Student: The target is the bacterial RNA-binding protein KhpA: MHEDQQFLETLVKALVDHPEVVKTNRTVDEMGVLLTLDVHAEDMGKIIGRSGNTAKAIRTLLRVVGMKHDARVNLKINEPEGGRVSRDMEASMEPNGNDVPNEPKSLDQAIDDLKI

The starting antibody Fv is: VH: QVQLVQSGAEVKKPGASVKVSCKGSGYTFTDHWMHWVRQAPGQRLEWIGEILPGSGYIKYNQKFKGRVTLTVDISASTAYMELSSLRSEDTAVYYCARLASVGVIDIWGQGTLVTVSS VL: DVVMTQSPLSLPVTPGEPASISCRSSQSLDAIIQENPLNWYLQKPGQSPQLLIYGTSNRFSGVPDRFSGSGSGTDFTLKISRVEAEDVGVYYCMQSGYSPNTFGQGTKVEIK

Computed backbone of the complex, before any changes:
């Protein structure tokens, strides 16, 4: 397994409650490396984080790993259920503005409720 | 030369289904997500979904409410999009398109016109 | 859904003159699912779309340097420094940072 892919799996498995279902795929072409990440639907909020900050941090670290090998490493986070997001993940991805009146709390509130 | 070649135009009645094929060549078929996008006359391009051949990973635009099914035949390097319960507003050109490693669609098929006649 | 709004929708130009197309997103295109998810396509008459610019400012292979992209947050711009006859067609911005992926309305560039 390539260093960039192994790093991503190790990092994400440490962050989630369902590490056994964490999966990655690695594809490469002349433009660089694409890592795709799958996690349990209940763990999406953990890897995205408040205002996407956890996902941004993961991308920053992958960029550093890529530079060690003169490679551009790009991350795509797959959404579960064929592109349909869970109610909790919708709240995590859209913390304000787009809420339906009876929808769950914002991402920030969902993270506070989980209190890892 | 990377190429995506789609099946020919189709005319369908409301309530029927259509299955459009997209054959990829000139690249490793399992190394790239395949996206599907449509364009109704005079309308925006509209994303339908994506599939990663060989992985079982599929994502759909929720707008299609389970009417769309994406599949692949890896041995034929061919992706398929099936749209059921057709309506007149489904009349459009349907494109397959490949995702490059930088996370962008880089190559498009020639398009397949699907006409749903009242 | 993230709404992408292009301006202008019609852009008649004289060959050799510059052109500028604006694209605005209904929310910031910070990288949640995909970093730098703003892309530009040209659909020439009778053709499928072709990639021009990816990741806001990167020219795709074979795209002339008269095309440039810029922007951040919710505001993005495609510029053509000197329009040529072969540049006619409809230009689309596209975001892939939020599901579903969404496109702008298109900007029709034509020679006047």

Tutor: Every structure and binding effect here is predicted, not measured.

Student: Numbering each chain sequentially, what does light isoleucine 33 to tryptophan do?

Tutor: In CDR-L1, the isoleucine touches target Glu79, and its backbone hydrogen-bonds to Arg59 and Ile77. The substitution is predicted to be tolerated, without gain, so the start remains the working design. Tryptophan keeps those bonds and spreads across target Met44, Ile77 through Pro80, and Val85, so broader contact alone is not enough.

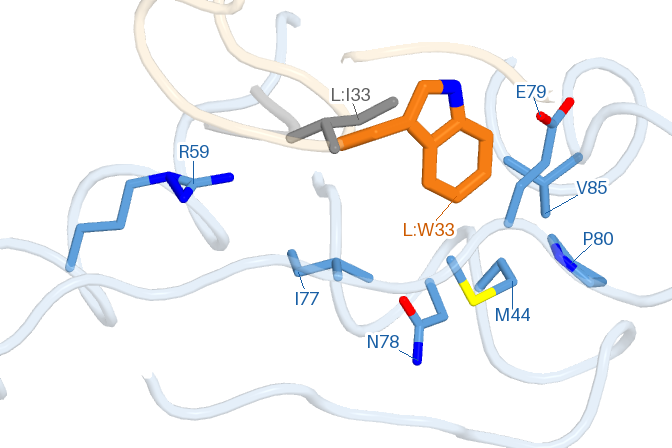
Light isoleucine 33 (gray) to tryptophan (orange), with target Met44, Arg59, Ile77 and Glu79 in blue. These views use one predicted model apiece and draw its polar contacts as dashes; the text goes by what most predictions agree on, which may be fewer bonds.

Student: And heavy aspartate 31 to asparagine with heavy serine 101 to alanine?

Tutor: The aspartate's backbone, in CDR-H1, bonds to target Thr27. The serine, in CDR-H3, hydrogen-bonds to target Asp29, Gly32 and Asn74. Predicted affinity rises, and this becomes the working design. Asparagine adds a bond to target Val28's backbone, while alanine keeps its backbone bonds and nestles against Asp29, Gly32 and Val33. The hydroxyl seems dispensable, though either substitution could supply the gain.

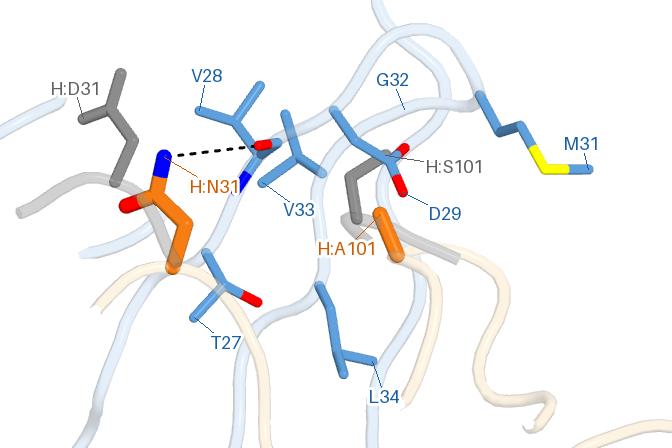
Heavy aspartate 31 to asparagine and serine 101 to alanine, with target Thr27, Val28, Asp29 and Gly32.

Student: What about heavy asparagine 31 to serine and light glutamine 27 to arginine?

Tutor: The asparagine bonds to target Thr27 and Val28; the glutamine has no lasting contact. This candidate ranks about level and is set aside. The Val28 bond goes and arginine finds no partner, but a salt bridge between light Glu35 and target Arg59 may compensate.

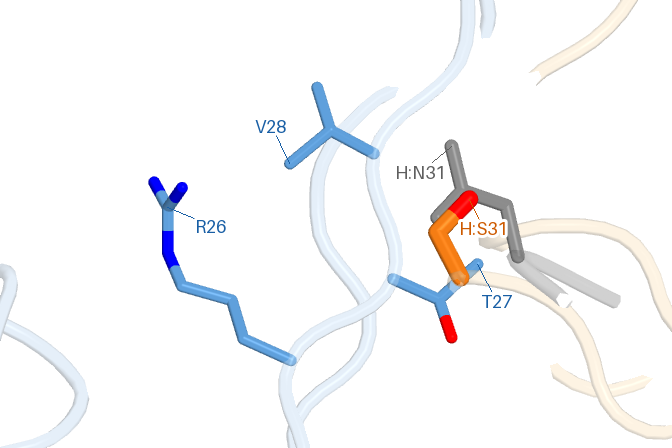
Heavy asparagine 31 to serine, beside target Arg26, Thr27 and Val28.

Student: How do heavy valine 102 to aspartate and light isoleucine 33 to asparagine fare?

Tutor: The valine rests on target Met31, the isoleucine on Ile77 and Glu79. The pair is predicted to be severely damaging. No reliable binding arrangement emerges, so I can only infer that polar groups suit these nonpolar contacts poorly.

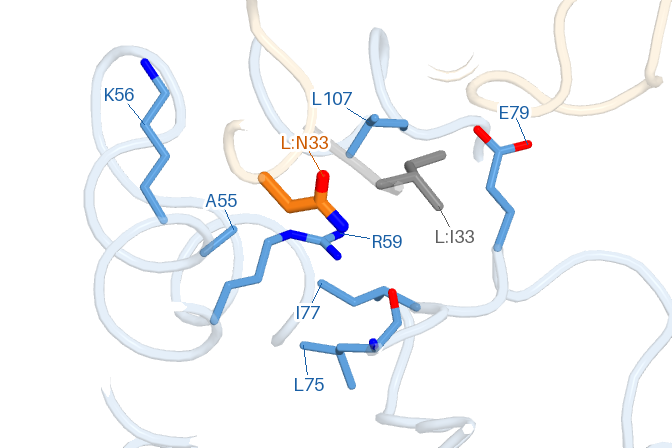
Light isoleucine 33 to asparagine, overlaid on the earlier pose near target Arg59, Ile77 and Glu79.

Student: What happens with heavy glycine 103 to asparagine?

Tutor: This CDR-H3 glycine makes no consistent contact. The modelled interface improves, and the substitution is kept. Asparagine only grazes target Leu34 and Lys76, but the binder shifts, bringing light Glu35 against target Arg59 and Asn74. The benefit may therefore be indirect.

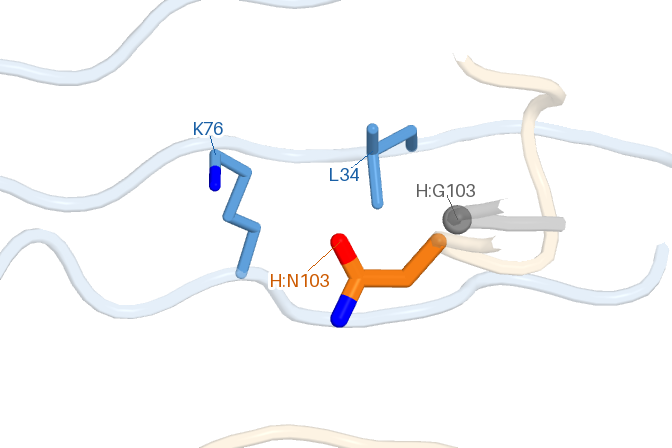
Heavy glycine 103 to asparagine, with target Leu34 and Lys76.

Student: And heavy glutamate 50 to glutamine with light phenylalanine 60 to valine?

Tutor: The CDR-H2 glutamate forms a salt bridge with target Lys76, and the CDR-L2 phenylalanine lies against Met31. Predicted affinity decreases. Both contacts vanish, and heavy Trp33 and Leu99 also leave target Lys76. Removing the charge and shrinking the hydrophobic side chain could each contribute.

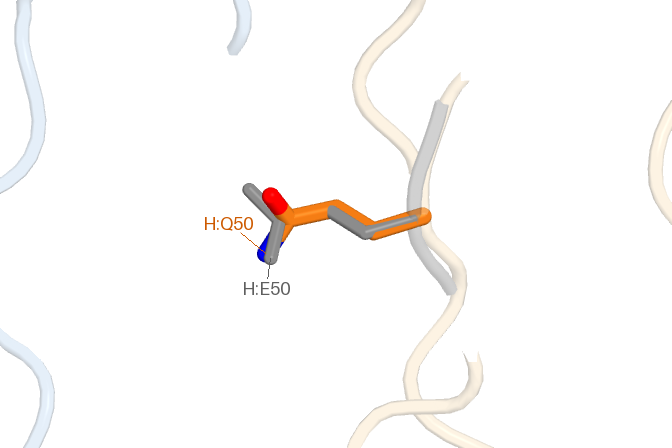
Heavy glutamate 50 to glutamine, with the earlier binder overlaid on the new pose and no target residue close enough to draw.

Student: What of heavy arginine 98 to glycine plus light serine 99 to tryptophan?

Tutor: From their CDR3 loops, the arginine just brushes target Asp29, and the serine Glu79. The candidate ranks far lower, without a dependable placement. Such faint contacts don't explain that; glycine may loosen its loop, or tryptophan may crowd the interface.

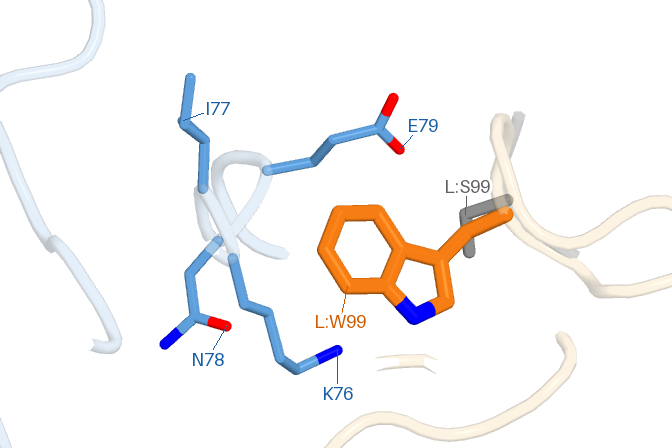
Light serine 99 to tryptophan, overlaid on the earlier pose near target Lys76 through Glu79.

Student: How about heavy leucine 99 to arginine and light glutamine 34 to leucine?

Tutor: Heavy Leu99 leans on target Lys76, and light Gln34 hydrogen-bonds to target Ile77's backbone. Predicted affinity falls sharply, and the complex's geometry becomes uncertain. Plausibly, arginine repels the lysine, while leucine's side chain cannot supply the hydrogen bond.

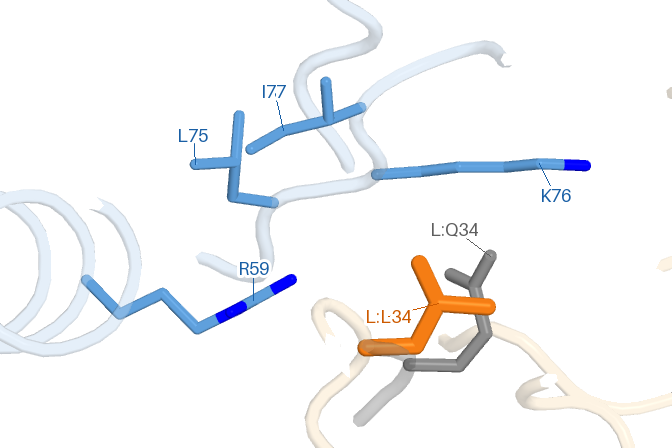
Light glutamine 34 to leucine, with target Arg59, Lys76 and Ile77.

Student: What does light glutamine 34 to tyrosine do alone?

Tutor: It replaces that same partner of target Ile77, and the modelled interface deteriorates. Tyrosine settles against target Lys76 without the backbone bond, and light Glu35 loses touch with target Asn74. Ring contact apparently cannot replace a well-placed amide.

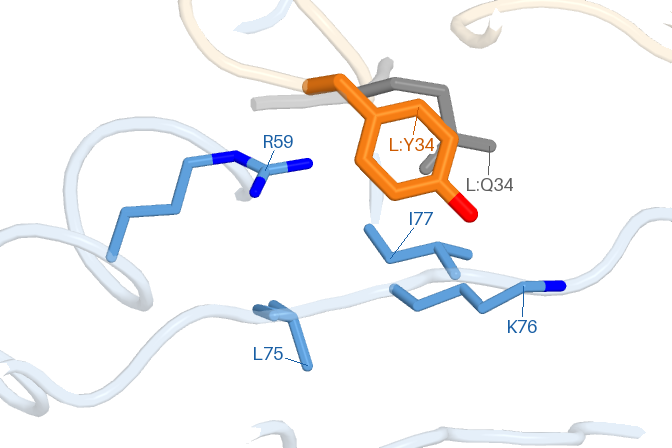
Light glutamine 34 to tyrosine, with target Arg59, Lys76 and Ile77.

Student: And light glutamine 34 to leucine with light glutamate 35 to aspartate?

Tutor: Beside the glutamine's bond to target Ile77, the glutamate pairs with Arg59 and touches Asn74. This candidate ranks lower. Leucine merely skims target Arg59; the shorter aspartate keeps the salt bridge but misses Asn74. Either loss could matter. The drop is milder than when this leucine accompanies heavy Arg99, suggesting that arginine does harm of its own.

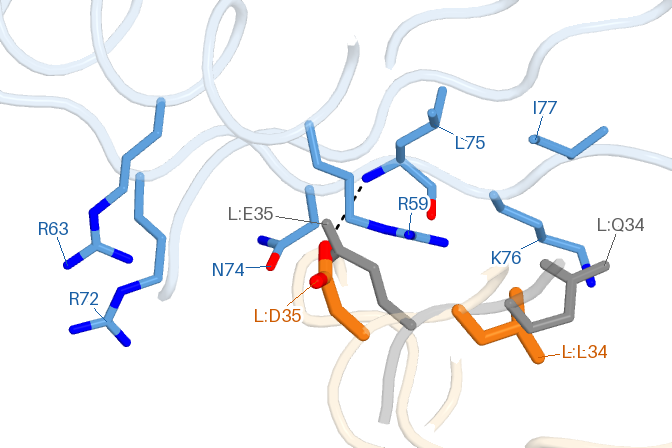
Light glutamine 34 to leucine and glutamate 35 to aspartate, with target Arg59, Asn74 and Ile77.

Student: Suppose heavy asparagine 31, light glutamine 34 and light glutamate 35 all go to tyrosine?

Tutor: Their side chains engage target Val28, Ile77 and Arg59, respectively. The combination is predicted to be damaging. Heavy Tyr31 touches target Thr27, light Tyr34 touches target Arg63, and light Tyr35 holds nothing steadily. Trading hydrogen bonds and a salt bridge for bulk is the likely cost.

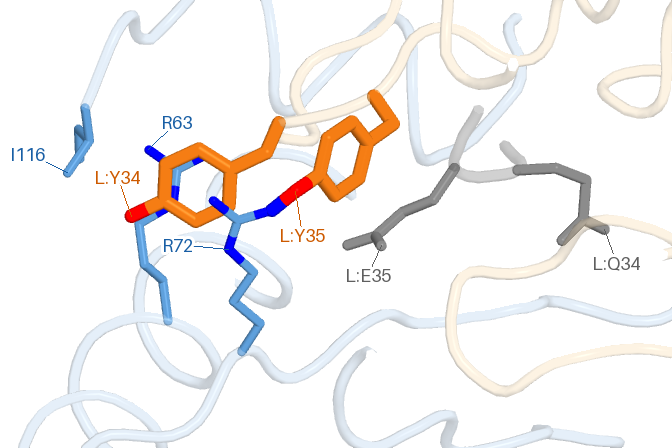
Light glutamine 34 and glutamate 35 to tyrosine, with the earlier binder overlaid on the new pose near target Arg63 and Arg72.

Student: What about heavy alanine 101 to lysine?

Tutor: The alanine sits against target Gly32 and Val33, its backbone bonded to Asp29 and Asn74. Predicted affinity decreases greatly, with no trustworthy docking. A long, charged side chain probably cannot fit, even with an aspartate nearby.

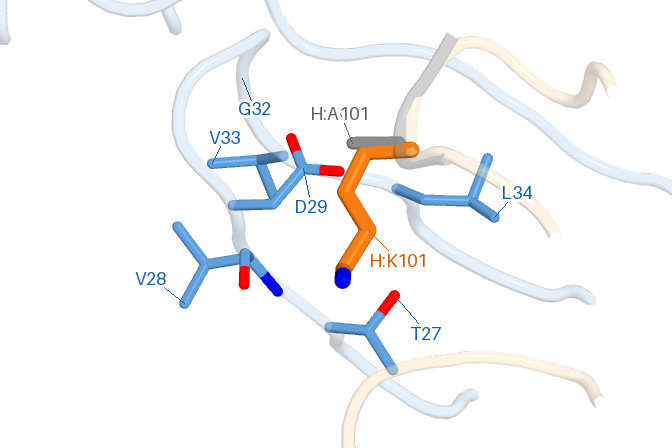
Heavy alanine 101 to lysine, overlaid on the earlier pose near target Asp29, Gly32 and Val33.

Student: And heavy asparagine 31 to aspartate, heavy glycine 54 to asparagine and light isoleucine 32 to serine?

Tutor: Heavy Asn31 bonds to target Thr27 and Val28, the CDR-H2 glycine has no stable partner, and the isoleucine hardly reaches target Arg59. Predicted affinity increases, and all three enter the working design. Heavy Asp31's backbone bonds to target Asn25 and Thr27, heavy Asn54 also bonds to Asn25, and light Ser32 sits free. Light Glu35 gains a bond to target Leu75's backbone. These added bonds may explain the gain, though no substitution is isolated.

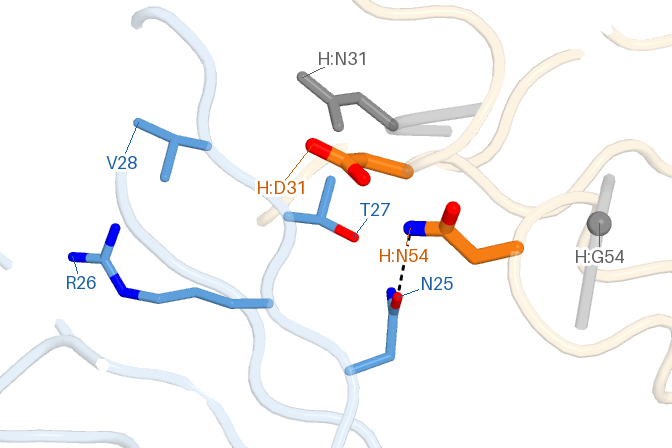
Heavy asparagine 31 to aspartate and glycine 54 to asparagine, with target Asn25 through Val28.

Student: What follows from heavy leucine 52 to tyrosine and light serine 32 to glycine?

Tutor: The CDR-H2 leucine touches target Asn25; the serine has no regular contact. The candidate ranks lower. Tyrosine still meets Asn25, but the binder moves. Although light Asp30 gains a bond to target Lys56, heavy Arg98 loses a salt bridge to target Asp29, and light Ile33 leaves target Ala55 and Ile77. Extra bulk or a looser loop might be responsible.

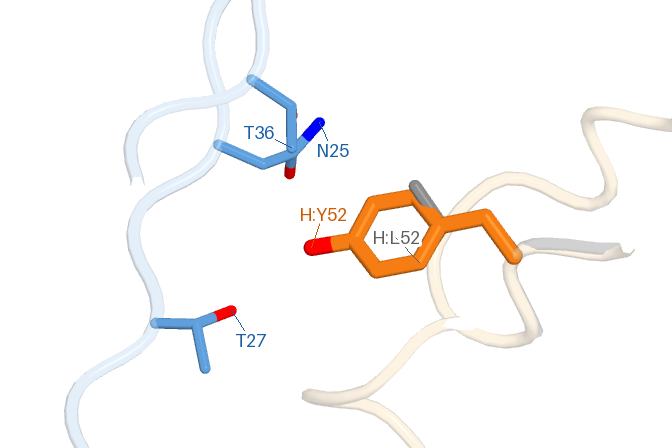
Heavy leucine 52 to tyrosine, with the earlier binder overlaid on the new pose near target Asn25, Thr27 and Thr36.

Student: How do heavy tryptophan 33 to aspartate and heavy valine 102 to alanine fare?

Tutor: The CDR-H1 tryptophan bonds to target Thr36 and covers Lys76 and Asn78; the valine touches Met31. The pair is predicted to be advantageous and is kept. Aspartate only brushes target Thr36 and Lys76, while alanine retains Met31. Heavy Leu52 now reaches target Thr36, and heavy Val104 reaches Met31. Smaller side chains may let neighbours settle closer, though their separate effects are unknown.

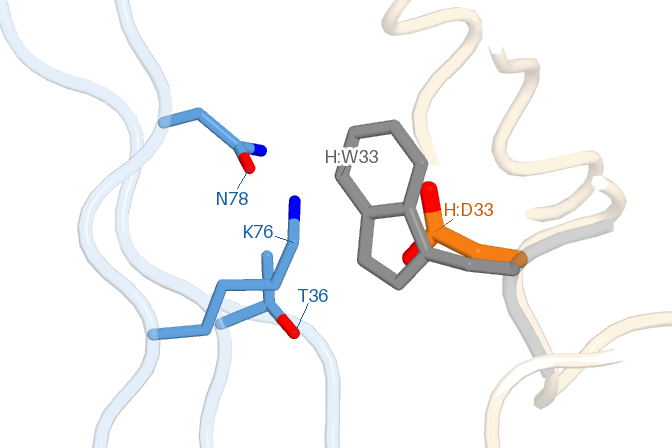
Heavy tryptophan 33 to aspartate, with target Thr36, Lys76 and Asn78.

Student: Which candidate ranks highest overall?

Tutor: That one, far above the start and with a confidently modelled interface: VH: QVQLVQSGAEVKKPGASVKVSCKGSGYTFTDHDMHWVRQAPGQRLEWIGEILPNSGYIKYNQKFKGRVTLTVDISASTAYMELSSLRSEDTAVYYCARLAAANVIDIWGQGTLVTVSS VL: DVVMTQSPLSLPVTPGEPASISCRSSQSLDASIQENPLNWYLQKPGQSPQLLIYGTSNRFSGVPDRFSGSGSGTDFTLKISRVEAEDVGVYYCMQSGYSPNTFGQGTKVEIK

It differs from the start by heavy Asp33, Asn54, Ala101, Ala102 and Asn103, and light Ser32.

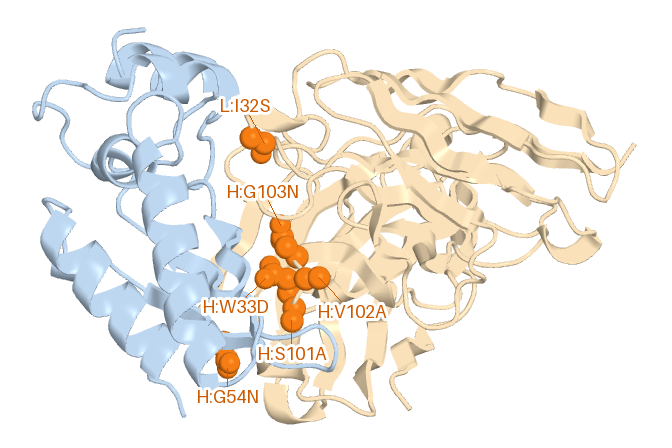
The whole final complex, target pale blue and binder pale orange, with side chains that differ from the start as orange spheres.

Student: So what does KhpA want from a binder?

Tutor: The predictions favor a small residue at heavy 101, its backbone bonded to target Asp29 and Asn74, and hydrophobic cover for target Met31 from heavy Ala102 and Val104 and light Tyr54 and Phe60. Light Ile33 supplies another nonpolar contact, against target Ile48, Ala55 and Ile77.

Around these, they favor matched charges: heavy Glu50 with target Lys76, heavy Arg98 with target Asp29, and light Glu35 with target Arg59 and Arg72. They also favor hydrogen bonds from light Gln34 to target Ile77's backbone, and from heavy Asp31's backbone and heavy Asn54 to target Asn25.

They disfavor lysine at heavy 101 and tyrosine at light 34. Combined substitutions also caution against charge at heavy 99 or 102, and against exchanging polar partners for aromatic bulk.